# Designing a minibinder against a DUF2541 family protein

This site on a DUF2541 family protein from a Flavobacteriales bacterium poses a chemical problem: its strands mix arginines, acids, threonines and aromatic rings, so a binder must reconcile charge, hydrogen bonding and packing on one surface.

Target: MKRQLLLSIVAFSLTMAKAQTMFHVSNVTITEKGETRKGTDVSAEVKGSEGDDRLVMFDQDGLRVKAQVRIRTHDSNRSSVKESAVYATFEIRLKVDGEDDRRTIQKVFYGEQERKTHISEKFTIKKGINVRVITVEFDGRLD

Starting binder, 81 residues: QSLEDLLEKFDYEEFEENGEVKVETDSYILVANKKENELELYDKKGNFLMKGEMDISPEDIKESIEDFLEEYKEFKEDFDD

Both the structures and the verdicts on binding are computed, not measured. Each candidate carries mutations in the binder and is compared with its parent, the best design so far.

## Lys51Gln + Phe68His

True or false: this candidate outperforms the parent.

Prediction: False, it falls far short.

No reliable pose emerges. In the parent, Lys51 on strand 4 pairs its backbone with target Thr104 and Gln106, packs against Ile105 and forms a salt bridge with Glu121. Phe68, on helix 3, only grazes the target. Losing the lysine is the likelier cause, though the two are not separated.

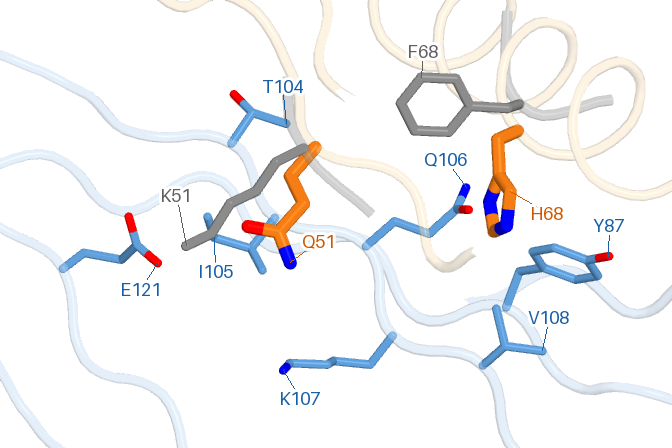
Lys51Gln + Phe68His overlaid on the parent's pose near target Ile105, Gln106 and Glu121, with old side chains gray, new ones orange and target residues blue. Throughout, dashed lines are the polar contacts of just the one model drawn; the description keeps to bonds found in a majority of the models.

## Glu63Tyr

Were the binder to carry Glu63Tyr, how would it fare?

Prediction: Far better than the parent.

This helix 3 position trades a hydrogen bond to target Asn77 for packing against His74 and Tyr87, and the pose shifts. Covering those rings plausibly explains the gain. This candidate becomes the parent.

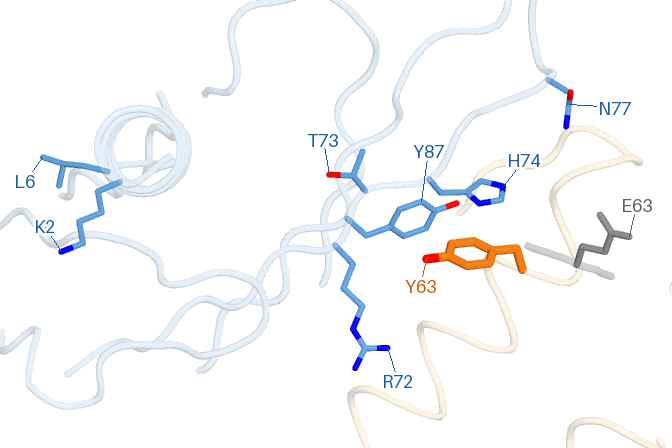
Glu63Tyr near target His74, Asn77 and Tyr87.

## Phe48Glu + Glu71Asp

Is this an improvement or a regression in binding?

Prediction: Neither; it performs about on par.

Loop residue 48 stops packing on target Arg103 and puts a negative charge near Glu121. On helix 3, Asp71 keeps the salt bridge to target Arg72 and swaps Thr89 packing for a hydrogen bond to Gln106. Gains and losses may cancel in the shifted pose. The parent stays.

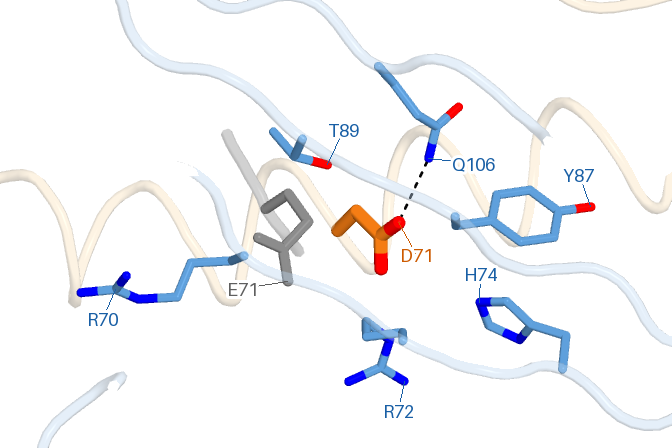
Glu71Asp near target Arg72, Thr89 and Gln106.

## Glu8Asp + Phe75Met

What consequence does this pair have for binding?

Prediction: Binding becomes much weaker.

Position 8, on helix 1, makes no lasting target contact with either acid. Phe75, on helix 3, spans target Gln68, Arg70, Thr89, Glu91 and Thr104, whereas methionine reaches only Thr104 and the pose moves. The broad ring is probably missed.

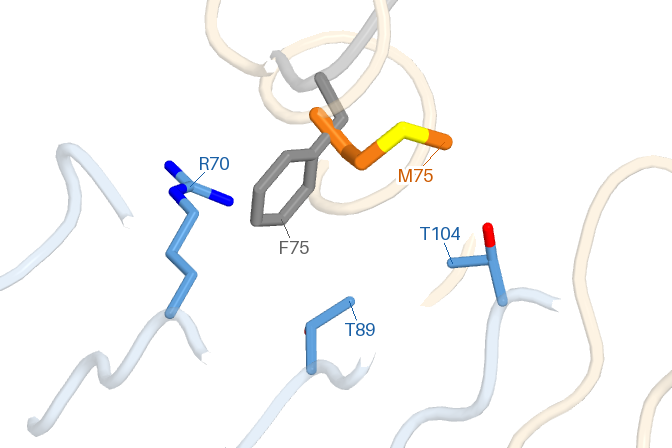
Phe75Met near target Arg70, Thr89 and Thr104, with the parent overlaid on the new pose.

## Lys51Ile + Tyr63Thr + Phe79Glu

Would one expect weaker binding from this candidate?

Prediction: Yes, much weaker.

The model finds no dependable pose. The mutations remove the charge that pairs with target Glu121, the ring on His74 and Tyr87, and the helix 3 ring on Arg102. Any of these could contribute.

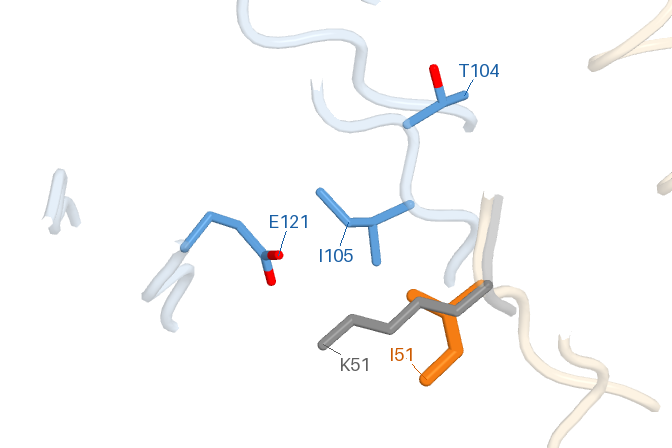
Lys51Ile overlaid on the parent's pose near target Ile105 and Glu121.

## Asp55Tyr + Asp67Asn + Glu70Arg

Are these a help, a hindrance or neither for binding?

Prediction: A hindrance.

Loop residue 55 gives up its hydrogen bond to target Ser76, keeping Tyr110 and adding Ala85 packing. On helix 3, Asn67 rests on target Tyr87 but loses the Arg72 salt bridge and Gln106 hydrogen bond, while the binder's new Arg70 finds no steady partner. The added packing apparently cannot repay the lost polar contacts.

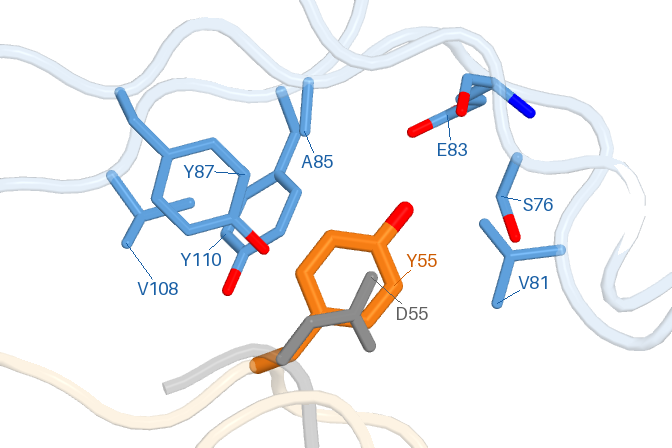
Asp55Tyr near target Ser76, Ala85 and Tyr110.

## Glu59Gln + Phe79Tyr

True or false: this candidate outperforms the parent.

Prediction: True, it binds better.

Loop residue 59 loosens its contact with target Asn77, and Tyr79 packs on target Arg102 as phenylalanine does. The contacts do not explain the gain. Both mutations carry forward.

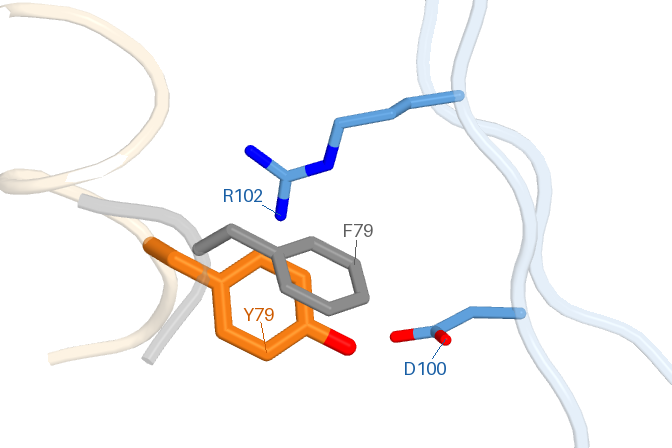
Phe79Tyr near target Asp100 and Arg102.

## Pro58Arg

Were the binder to carry Pro58Arg, how would it fare?

Prediction: Far worse than the parent.

The loop proline has no steady target contact, and arginine adds a salt bridge to target Glu83. However, the pose shifts, and binder residues 55, 57 and 60 lose contacts with target Ser76, Arg78 and His74, respectively. Proline's rigidity may hold this loop in place.

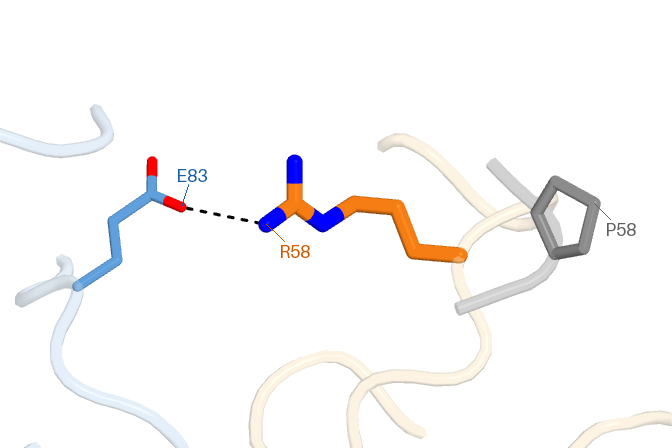
Pro58Arg near target Glu83, with the parent overlaid on the new pose.

## Phe48Tyr + Leu49Ile + Lys51Gly

Is this an improvement or a regression in binding?

Prediction: A large regression.

No trustworthy pose remains. The changes at 48, against target Arg103, and 49, barely reaching Thr104, are conservative. Glycine at 51 is more suspect, since it cannot bridge to target Glu121 and tends to destabilize strands.

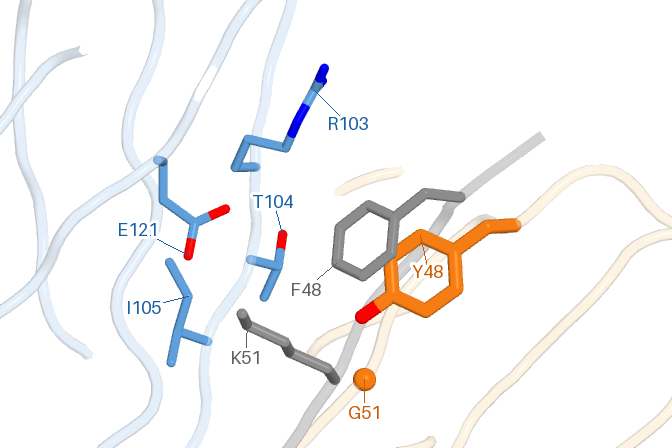
Lys51Gly and Phe48Tyr near target Arg103, Ile105 and Glu121.

## Glu53Asp + Phe68Tyr + Glu74Asp

What consequence does this trio have for binding?

Prediction: Binding becomes much weaker.

In a shifted pose, loop residue 53 gains a salt bridge to target Lys107 but loses hydrogen bonds to the Gln106 and Val108 backbone. On helix 3, Asp74 bridges to target Arg72 but no longer Arg70, and residue 68 still just brushes Gln106. Shorter acids may keep the charge yet spoil the geometry.

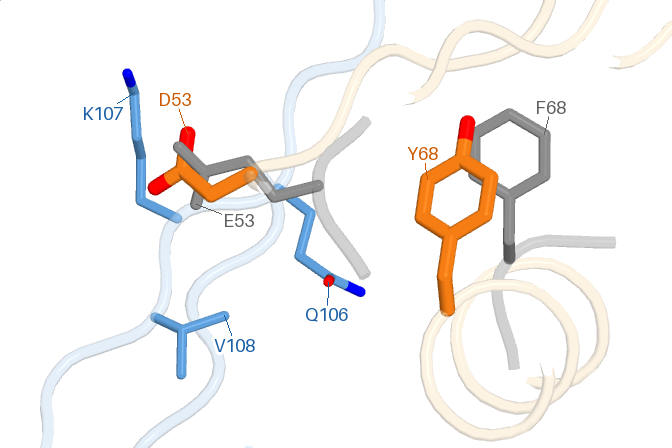
Glu53Asp and Phe68Tyr near target Gln106, Lys107 and Val108.

## Ser57Glu + Asp78Leu

Would one expect weaker binding from this candidate?

Prediction: Yes, far weaker.

Loop residue 57 leaves target Arg78. On helix 3, Leu78 merely packs on target Arg70, where aspartate forms a salt bridge. The pose moves and the binder's Glu53 loses its backbone pairing, so the damage seems to spread.

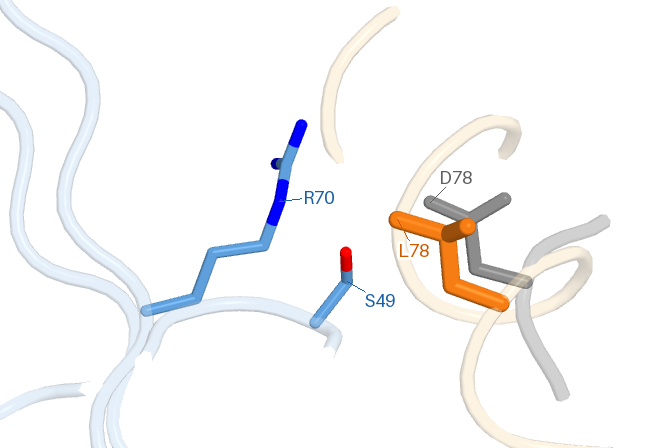
Asp78Leu near target Ser49 and Arg70, with the parent overlaid on the new pose.

## Phe48Leu + Tyr63Asp + Asp67Ile

Are these a help, a hindrance or neither for binding?

Prediction: A help.

Leu48 keeps the packing on target Arg103 and adds a backbone hydrogen bond, while neighboring Leu49 now pairs with target Thr104. Asp63 retains only target His74, but Ile67 trades polar contacts for packing on Arg72, His74 and Tyr87. Isoleucine may take over the tyrosine's job, although no mutation is isolated. All three enter the parent.

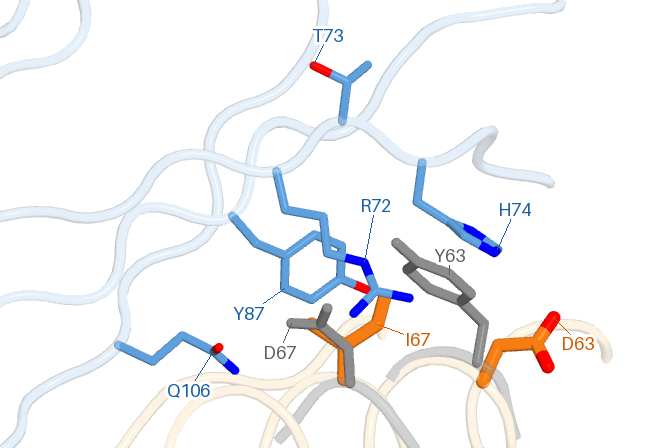
Asp67Ile and Tyr63Asp near target Arg72, His74 and Tyr87.

## Lys51Phe + Glu53Asp

True or false: this candidate outperforms the parent.

Prediction: False, it does far worse.

The complex has no reliable pose. Both positions pair with the target strand spanning Thr104 to Val108, and phenylalanine offers Glu121 no charge, so this pairing may be disrupted.

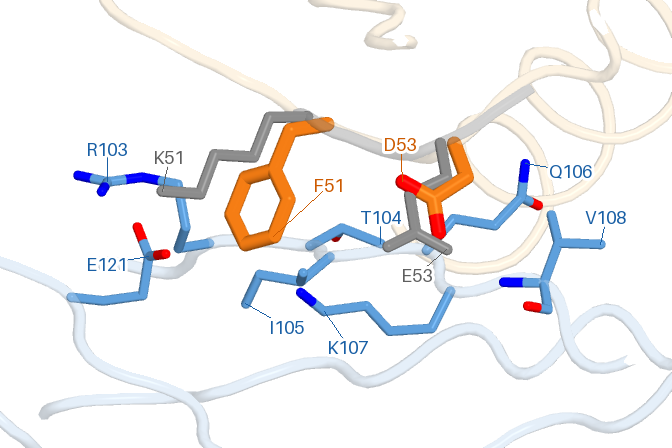
Lys51Phe + Glu53Asp overlaid on the parent's pose near target Gln106, Lys107 and Glu121.

## Gly52Tyr + Asp55His + Gln59Asn

Were the binder to carry these, how would it fare?

Prediction: Far worse than the parent.

The model cannot place it confidently. Gly52, on strand 4, sits by target Gln106 and may have no room for a ring. The parent's contacts from 55 to target Ser76 and Tyr110, and from 59 to Asn77, are also at stake.

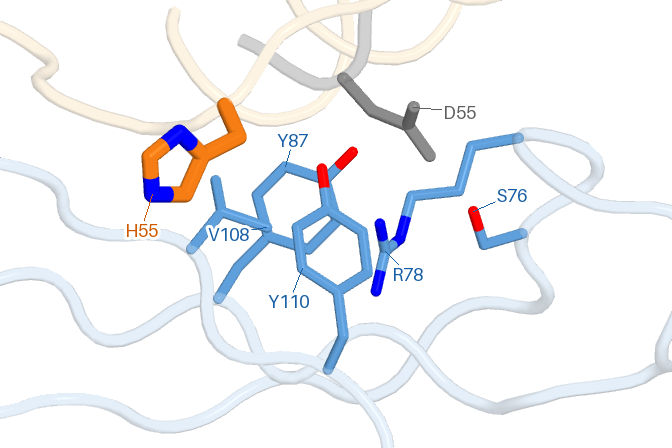
Asp55His overlaid on the parent's pose near target Ser76 and Tyr110.

## Lys51Ser + Met54Phe

Is this an improvement or a regression in binding?

Prediction: A large regression.

Ser51 preserves the backbone pairing but loses target Ile105 and Glu121. Loop residue 54 only skims target Val108 and Tyr110 either way. This suggests that the lysine side chain itself matters.

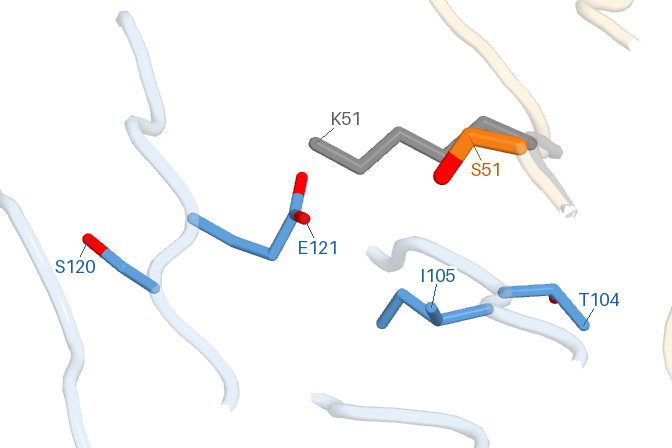
Lys51Ser near target Ile105 and Glu121.

## Glu71Gly + Phe75Ser + Tyr79Ala

What consequence does this trio have for binding?

Prediction: Binding becomes weaker.

Gly71 forfeits salt bridges to target Arg70 and Arg72. Ser75 replaces broad packing with hydrogen bonds to target Glu91 and Thr104, which may soften the loss. Residue 79 stays marginal.

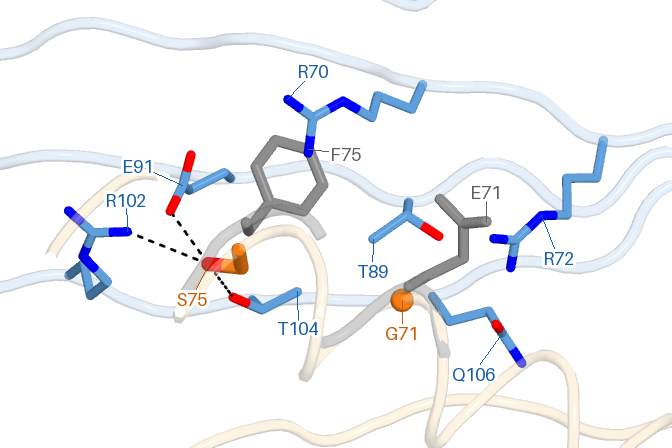
Phe75Ser and Glu71Gly near target Arg70, Arg72, Glu91 and Thr104.

## Glu53Asp + Ile67Gln + Phe75Val

Would one expect weaker binding from this candidate?

Prediction: Yes, much weaker.

Here Asp53 keeps its hydrogen bonds and adds a salt bridge to target Lys107. Gln67 contacts target Tyr87 but abandons Arg72 and His74, and Val75 scarcely reaches the target. Lost helix packing is the likely cost.

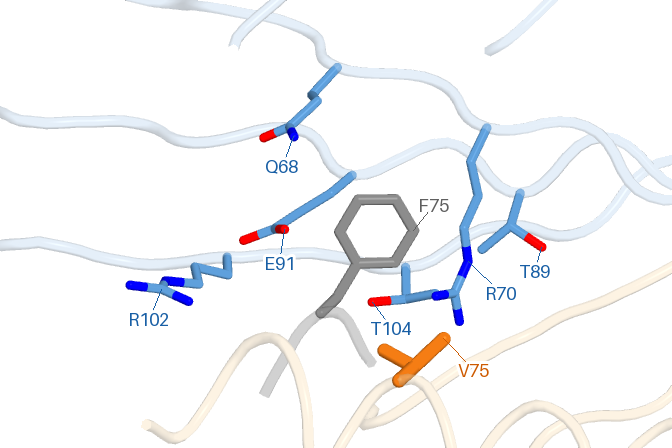
Phe75Val near target Arg70, Thr89 and Thr104.

## Glu53Lys + Glu71Arg + Glu74Lys

Are these a help, a hindrance or neither for binding?

Prediction: A severe hindrance.

No convincing pose is found. Three acids that face target Lys107, Arg70 and Arg72 become positive, so repulsion is a reasonable explanation.

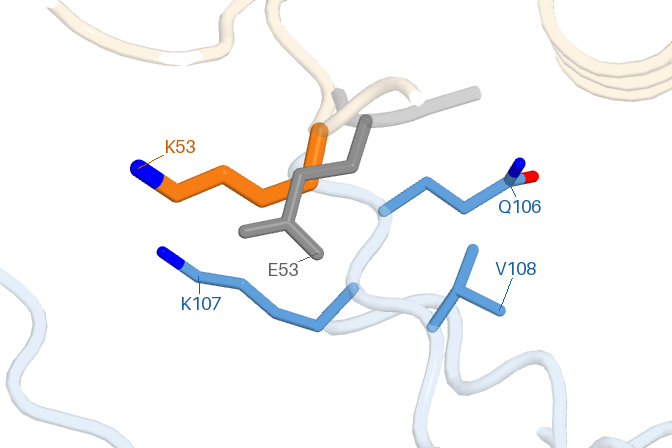
Glu53Lys near target Gln106, Lys107 and Val108.

## The best design

The best design is the Phe48Leu + Tyr63Asp + Asp67Ile candidate, which inherits Glu59Gln + Phe79Tyr. It is predicted to bind far better than the start, with a confidently modelled interface.

Final binder: QSLEDLLEKFDYEEFEENGEVKVETDSYILVANKKENELELYDKKGNLLMKGEMDISPQDIKDSIEIFLEEYKEFKEDYDD

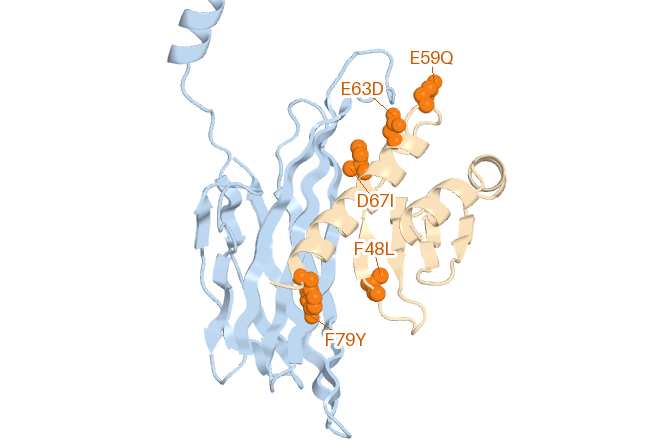
The final complex, target pale blue and binder pale orange, with side chains that differ from the start as orange spheres.

## What this target wants

The predictions favor backbone pairing between binder residues 49 to 53 and the target strand from Thr104 to Val108. They favor lysine at 51, whose chain packs on target Ile105 and whose charge meets Glu121, along with glutamate at 53.

On helix 3, they favor a broad ring, Phe75, over target Arg70, Thr89 and Thr104, and nonpolar cover for target His74 and Tyr87, from either Tyr63 or Ile67. Acids suit target Arg70 and Arg72, with glutamate or aspartate tolerated at binder position 71.

They disfavor replacing Lys51, shrinking Phe75, placing positive charges opposite the target's basic residues, and disturbing the loop around Pro58, even for a new salt bridge. Most of these preferences are inferred from combined mutations; only Glu63Tyr and Pro58Arg are tested alone.